# Changing a nanobody against HypA

Our target is the hydrogenase maturation factor HypA from Gammaproteobacteria.

Target sequence: MHELSLCRALIDQLQQQAAVSGFSRVTQIWLEVGVLAAVVPEAMQFGFEAASHGTLAQGAQLHIIRLPAEAYCRACGVKTDIQQRYQPCPHCGEFQLEVVSGETLSVRELEVE

Starting nanobody, numbered sequentially along the chain: QVQLQESGGGLVQAGGSLRLSCAASGSISSLGDVGWYRQAPGKQRELVAVIKIFSTEYADSVKGRFTISRDNAKNTVYLQMDSLRPEDTAVYYCNAKDFIGGRREYWGQGTQVTVSS

Co-folded model of the target and the binder:
Amino acid sequence: MHELSLCRALIDQLQQQAAVSGFSRVTQIWLEVGVLAAVVPEAMQFGFEAASHGTLAQGAQLHIIRLPAEAYCRACGVKTDIQQRYQPCPHCGEFQLEVVSGETLSVRELEVE
Amino acid sequence: QVQLQESGGGLVQAGGSLRLSCAASGSISSLGDVGWYRQAPGKQRELVAVIKIFSTEYADSVKGRFTISRDNAKNTVYLQMDSLRPEDTAVYYCNAKDFIGGRREYWGQGTQVTVSS
Repeated sequence: MHELSLCRALIDQLQQQAAVSGFSRVTQIWLEVGVLAAVVPEAMQFGFEAASHGTLAQGAQLHIIRLPAEAYCRACGVKTDIQQRYQPCPHCGEFQLEVVSGETLSVRELEVE
Repeated sequence: QVQLQESGGGLVQAGGSLRLSCAASGSISSLGDVGWYRQAPGKQRELVAVIKIFSTEYADSVKGRFTISRDNAKNTVYLQMDSLRPEDTAVYYCNAKDFIGGRREYWGQGTQVTVSS
């Protein structure tokens, strides 16, 4: 349901932009999704298919690009890639990671007609 | 072609406020990332704030003091800067990324903000 609502919001924005920019159809969308974002990529794909039906985005290819997350360890001072919000520092083993990036969801690119 | 024009920079006392504006000519609107970067003398350009389609992000150094906002009717993005500090002194650049038909990026010419103690 969360992913379906995001897809509907995206398609509403595309519809508004189509009138301003003069395009009538969206053929491809590239989304950047951080590994720590509260978004399940498979649910996003299914939600997009459902939400796009009967709209200018129907049949569009949705490409999901997973972005790595980074954290700073307060114990040893290294910046490291992480896969989970609550994991030990890969360098020193302490649970002192502070997330710096990897929580985002954004549009990277569109192809339109 | 998209052009970005900043305004609102100037000289201000520490603790004061400024509002920067970035007006876009053309069709960059709510779909693209639009934001502000700054560059102090001898430093690399750094992100200050950006509006994305699903989120708004701020540099840690400005959280709680700066607010980015968008007025789609005027095709303008604002940066409200409150509680200004001398370390906020920099040239502030508007940046827009348009993702229709490719990855296109636009920069303004920059506006100087100087915060005196």

Every structure and every effect on binding here is a computed prediction, not a measurement.

## Round 1: D33E and G102P

We begin with D33E in CDR1 and G102P in CDR3: a worse binder, by prediction. Beforehand, binder D33 has no lasting target contact, and binder G102 only grazes target E109 and L110. Afterward, the nanobody cannot be placed with confidence, so we have no contacts to explain the loss. The starting design remains the current lead.

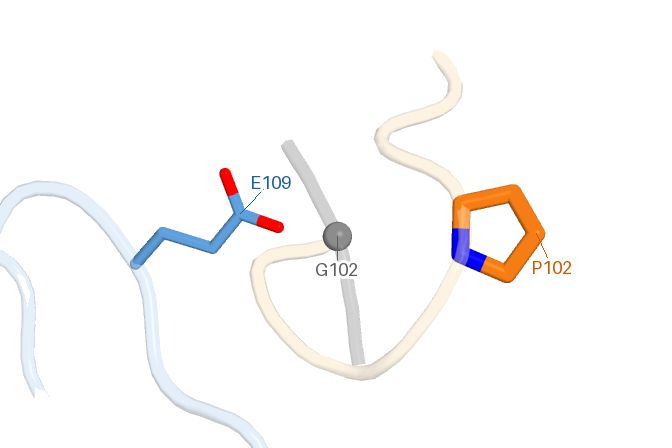
Binder change G102P near target E109, with the old side chain gray, the new one orange and target residues blue. Dashes in these pictures mark polar contacts in a single prediction; a bond that most other predictions lack is treated as absent in the text.

## Round 2: G101N

Next is mutant G101N, in CDR3; predicted target binding is greatly enhanced. The glycine already makes a backbone hydrogen bond with the backbone of target L110. Asparagine keeps it and also bonds to the backbone of target V112. Nearby, binder R103 gains a hydrogen bond to the backbone of target R108, while binder I100 leaves target F23. The polar amide probably helps fasten the loop along this strand. This becomes the current lead.

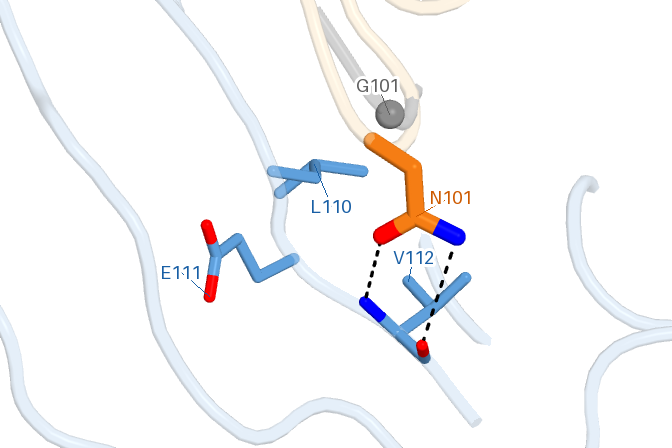
Binder change G101N with target L110, E111 and V112.

## Round 3: I100F

I100F, next door in CDR3, leaves the modelled hold on the target far looser than the current lead's. Isoleucine rests against target V112; phenylalanine reaches F23 and L110 too, and pairs with the L110 backbone. But the nanobody shifts, and binder F99 loses its own backbone bond to target L110 and its packing against R108 and E109. The ring seems to gain contacts at its neighbor's expense. We keep isoleucine.

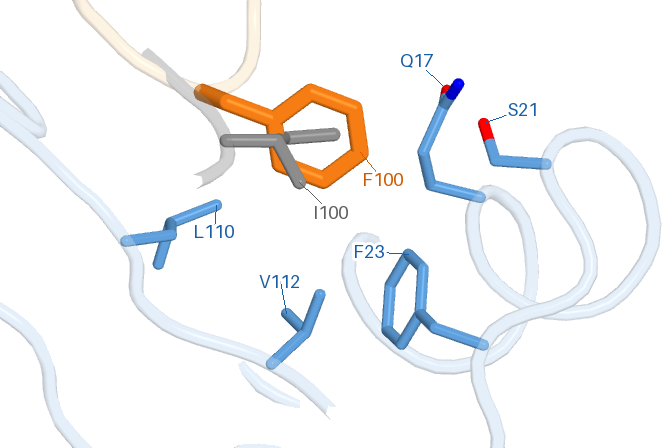
Binder change I100F with target F23, L110 and V112.

## Round 4: F54L

F54L, in CDR2: essentially no change in predicted binding. Leucine sits against the same target residues as phenylalanine, A9, L10 and L105, and binder K52 picks up contact with target S106. This nonpolar patch between helix and strand apparently does not require an aromatic ring. The current lead keeps F54.

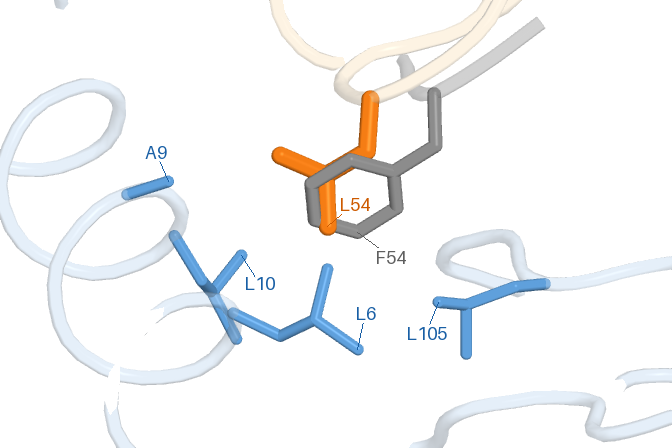
Binder change F54L with target L6, A9, L10 and L105.

## Round 5: I53D

Now mutant I53D, also in CDR2; computed binding is sharply diminished. Isoleucine lies against target Q13 and V107, whereas aspartate retains only V107. New contacts from binder L31 and I100 to target Q17, and from binder F54 to target Q13, do not compensate. The likely cost is pulling a charged group out of water to face a nonpolar surface. We drop the change.

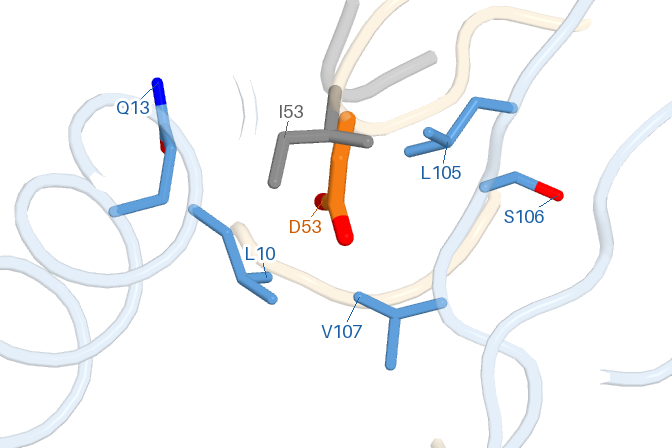
Binder change I53D with target Q13, L105 and V107.

## Round 6: G32N and I100F

G32N in CDR1, together with I100F in CDR3, leaves the predicted grip much looser. In the current lead, binder G32 has no regular partner, and I100 touches target V112. The mutant yields no reliable placement to inspect. I100F is already damaging alone, so we learn little about G32N. Neither goes forward.

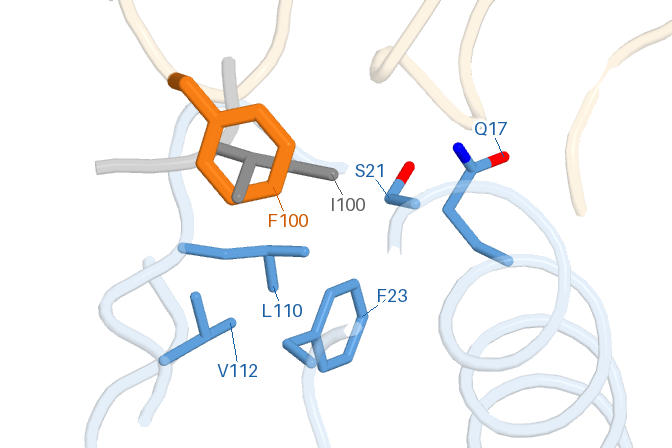
Binder change I100F with target Q17, S21, F23 and V112.

## Round 7: L31Y

L31Y, in CDR1: a worse binder, as modelled. Leucine lies along the target helix at Q13, L14 and Q17. Tyrosine gives up Q13 and stretches to target V107 and L110 on the strand. Binder K52 also gains a hydrogen bond to target S106, and binder I53 meets target L10. Leucine may fit the helix better, though these contacts do not clearly explain the loss. Leucine stays.

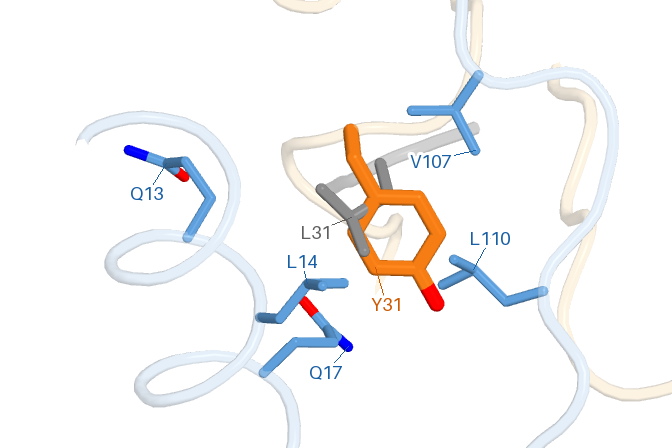
Binder change L31Y with target Q13, L14, Q17, V107 and L110.

## Round 8: I53L and G102S

Take the mutant with I53L in CDR2 and G102S in CDR3; expected binding is diminished. Leucine keeps isoleucine's target partners, Q13 and V107. Serine loses glycine's backbone hydrogen bond to target E109, and binder R103 loses its bond to target R108, although binder I100 regains target F23. The lost bonds may matter, but so may leucine's different branching. We keep neither change.

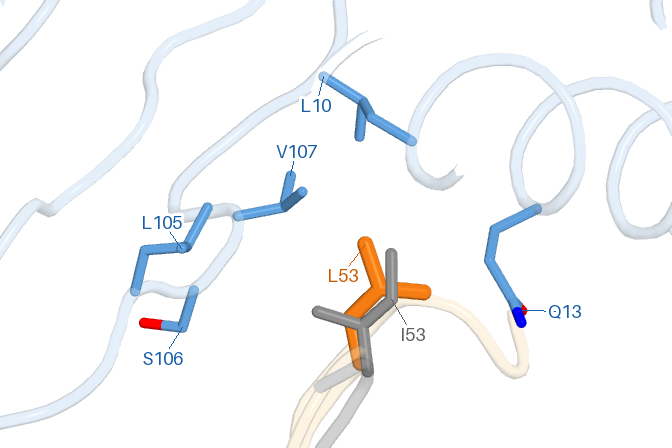
Binder change I53L with target L10, Q13 and V107.

## Round 9: F99Y and N101F

F99Y and N101F, both in CDR3, leave the computed hold far looser. Tyrosine keeps the backbone bond to target L110 but stops packing against V107 and L110. Phenylalanine at binder position 101 leans on target V112 without asparagine's hydrogen bonds to L110 and V112. Binder G102 and R103 lose their bonds to the strand as well. That unfastening plausibly explains the result, though we cannot separate the changes. Both are discarded.

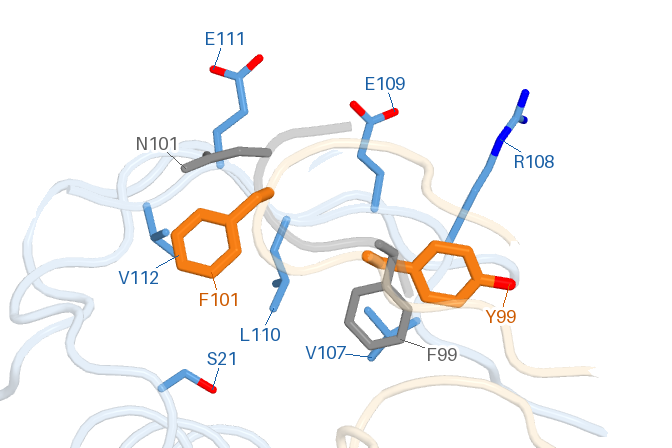
Binder changes F99Y and N101F with the target strand from V107 to V112.

## Round 10: F99P

F99P, in CDR3: a better binder, by prediction. Proline keeps target V107, E109 and the backbone bond with L110, while giving up packing against R108 and L110. Binder I100 and R103 release target V112 and R108, respectively. Now look at CDR2: binder F54 and S55 gain hydrogen bonds to the backbone of target L105, and binder K52 meets target S106. Perhaps the compact, rigid proline lets both loops settle against the strand. This is now the current lead.

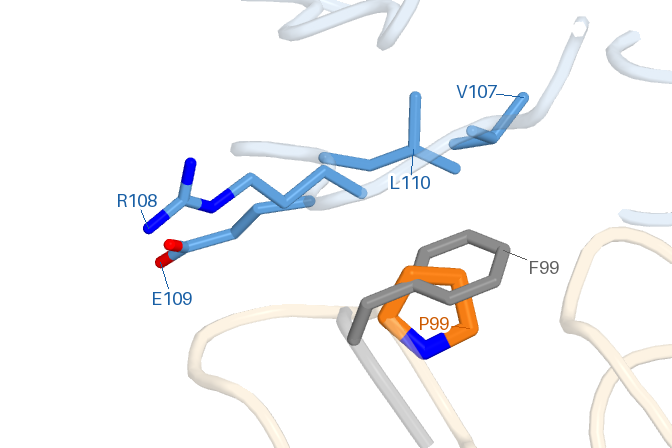
Binder change F99P with target V107, R108, E109 and L110.

## Round 11: F54L

We return to mutant F54L, now alongside P99; predicted binding is preserved. Leucine loses the ring's contacts with target L6 and L10 but keeps A9, L105 and the backbone bond to L105. Binder L31 gains target L14. Again, a smaller nonpolar side chain seems sufficient here. The current lead is unchanged.

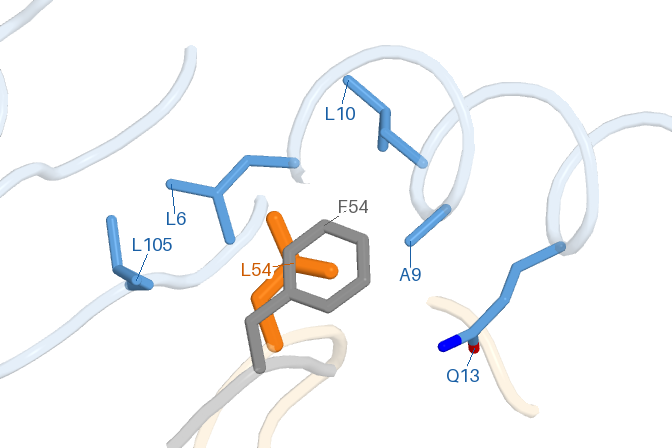
Binder change F54L with target L6, A9, L10 and L105.

## Round 12: F54Y and S55G

F54Y and S55G, neighbors in CDR2, leave the modelled hold tighter. Tyrosine retains target L6, L105 and the backbone bond to L105, letting go of A9 and L10. Glycine loses serine's hydrogen bond and packing with target L105, and merely brushes T104.

The gains lie elsewhere: binder D33 bonds to target S106, and binder L31 and I53 reach target L14 and L105, respectively. The pair may let surrounding residues seat better, but neither change can take the credit alone. Both enter the current lead.

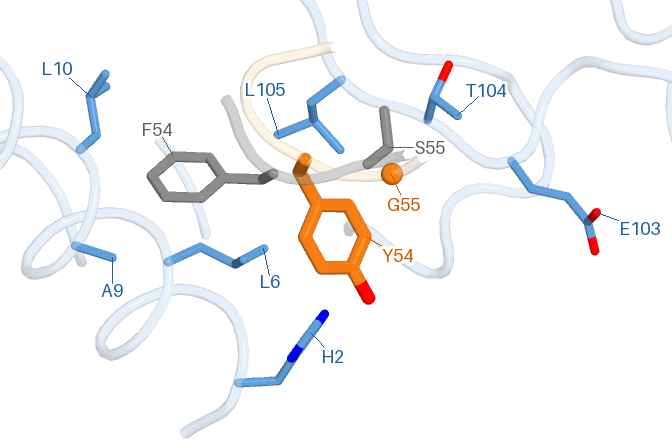
Binder changes F54Y and S55G with target L6, A9, L10, T104 and L105.

## Round 13: E57M and P99M

E57M in CDR2 with P99M in CDR3: a worse binder, as computed. Glutamate touches target S101 and T104, and hydrogen bonds to T104 and the backbone of target G102. Its replacement keeps only S101. At binder position 99, methionine retains proline's contacts and adds target R108. Binder I100 gains target V112, while binder S29 loses target Q17. Losing glutamate's bonds or proline's rigidity could each be responsible. We keep E57 and P99.

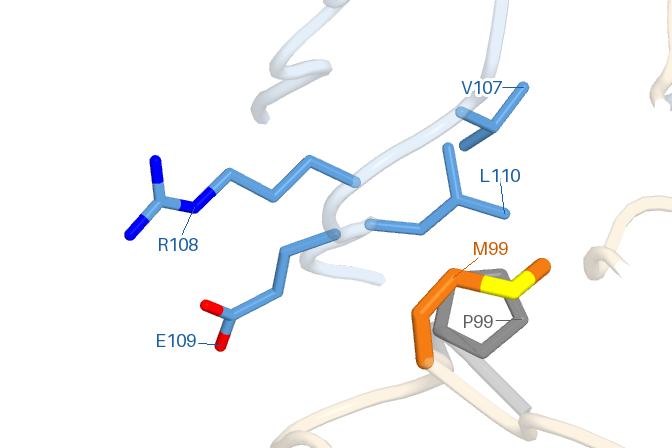
Binder change P99M with target V107, R108, E109 and L110.

## Round 14: D33E and I53V

Here the mutant carries D33E in CDR1 and I53V in CDR2; predicted binding is greatly diminished. Aspartate's hydrogen bond to target S106 disappears, and the longer glutamate sits near target E32, another negative charge. Valine keeps target L105 and S106 but loses isoleucine's reach to Q13 and V107. Binder I100 and R103 also lose target F23 and E109, respectively. Repulsion and thinner packing may both contribute. Neither change stays.

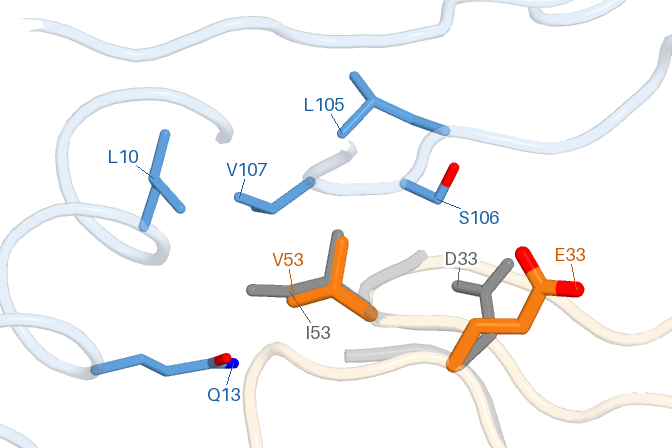
Binder changes I53V and D33E with target Q13, L105, S106 and V107.

## Round 15: G55D

G55D, in CDR2, leaves the expected hold about as it was. Aspartate settles against target T104, which glycine only skims. Binder Y54 trades its backbone bond with target L105 for a hydrogen bond to the backbone of target L6. Some packing is exchanged elsewhere, and binder D60 approaches the like-charged target E98. Gains and losses appear to cancel, and we keep glycine.

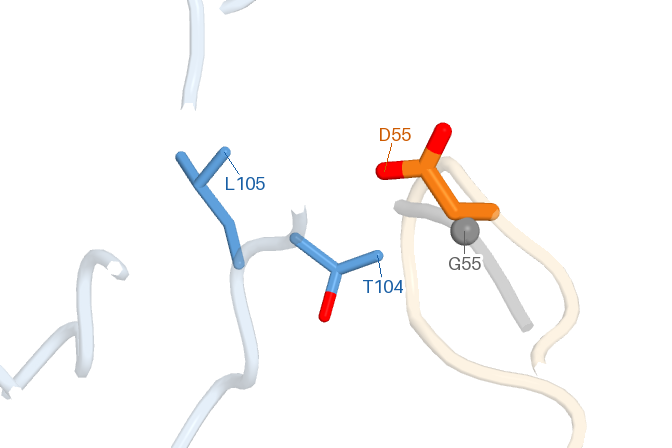
Binder change G55D with target T104 and L105.

## Round 16: K52G and Y54L

K52G and Y54L, both in CDR2: a worse binder, by prediction. Glycine loses lysine's hydrogen bond and packing with target T104. Leucine touches target L10 and L105, but lacks tyrosine's L6 contact and backbone bond to L105. Binder D33 loses target S106, and binder E57 bonds to the backbone of target E103, close to its like charge. Leucine's earlier tolerance at position 54 points toward K52G, though the surroundings now differ. We keep neither.

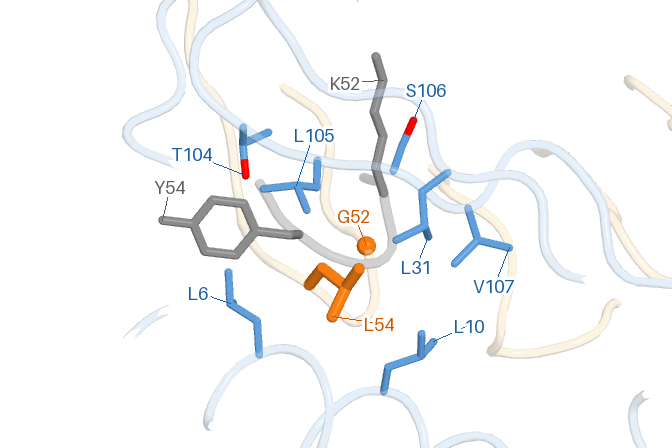
Binder changes Y54L and K52G with target L6, L10, T104 and L105.

## Round 17: G102Y

Consider mutant G102Y, in CDR3; modelled binding is preserved. Glycine's backbone makes a hydrogen bond to target E109, while tyrosine finds no persistent target contact. That suggests the bond is dispensable in this design, and that the position has room for a large side chain. The current lead keeps glycine.

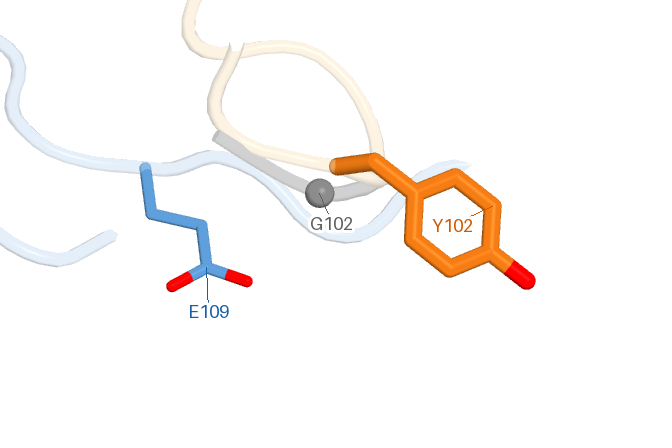
Binder change G102Y with target E109.

## Round 18: S30G and D33H

S30G and D33H, both in CDR1, leave the predicted hold far looser. Serine hydrogen bonds to target Q17 through backbone and side chain; glycine hardly reaches Q13 or Q17. Histidine, like aspartate, bonds to target S106. Binder L31 gains packing and a backbone bond with target V107, which binder I53 loses. Weaker anchoring on the helix may be the cause, or histidine's bulk may rearrange the loop. Both changes are dropped.

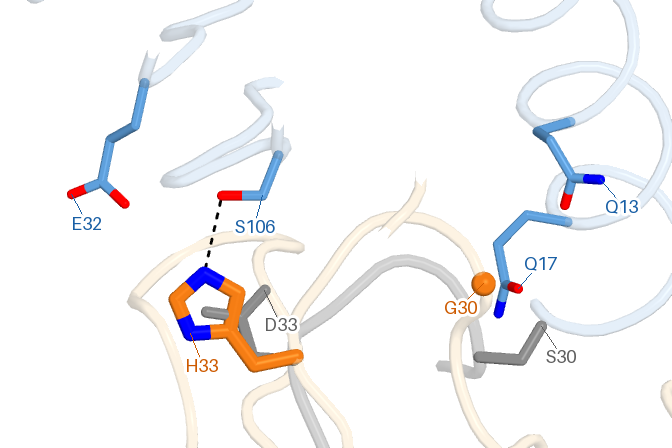
Binder changes S30G and D33H with target Q13, Q17, E32 and S106.

## The design with F54Y, S55G, F99P and G101N

The best design overall is the one from round 12, predicted to bind far better than the start, with a confidently modelled interface.

Final sequence: QVQLQESGGGLVQAGGSLRLSCAASGSISSLGDVGWYRQAPGKQRELVAVIKIYGTEYADSVKGRFTISRDNAKNTVYLQMDSLRPEDTAVYYCNAKDPINGRREYWGQGTQVTVSS

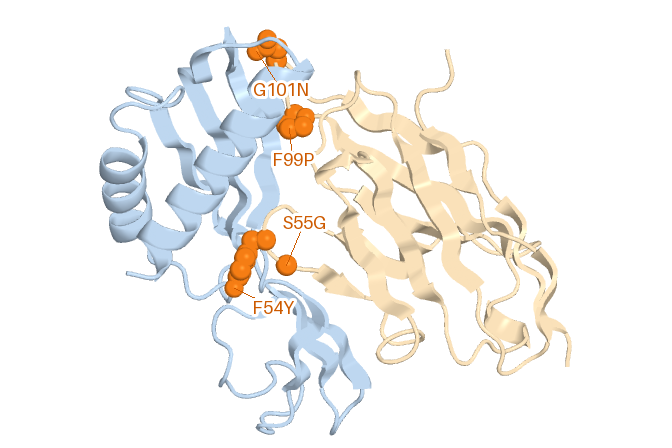
The final complex, with the target pale blue, the binder pale orange and the side chains that differ from the start as orange spheres.

So what does HypA want from a binder? The predictions favor hydrogen bonds along the target backbone from L105 to V112, supported by nonpolar packing. In CDR3, they favor asparagine at 101, the clearest single gain, with compact proline at 99 and isoleucine over phenylalanine at 100.

In CDR2, they favor isoleucine at 53, bridging target Q13 and V107, and a largely nonpolar side chain at 54 against target L105. Leucine matches phenylalanine there, and tyrosine paired with glycine at 55 does better. Binder K52 and E57 supply polar contacts around target T104. In CDR1, leucine at 31 suits the helix, while binder S30 and D33 bond to target Q17 and S106. For S30, D33, K52 and E57, the evidence comes only from paired changes. Binder positions 55 and 102 show some latitude.

The predictions argue against a negative charge at binder position 53, bulky rings at 31 and 100, and probably a longer acid at 33, near target E32. Above all, they favor side chains that let neighboring loops stay seated, even when a larger residue would touch more of the target.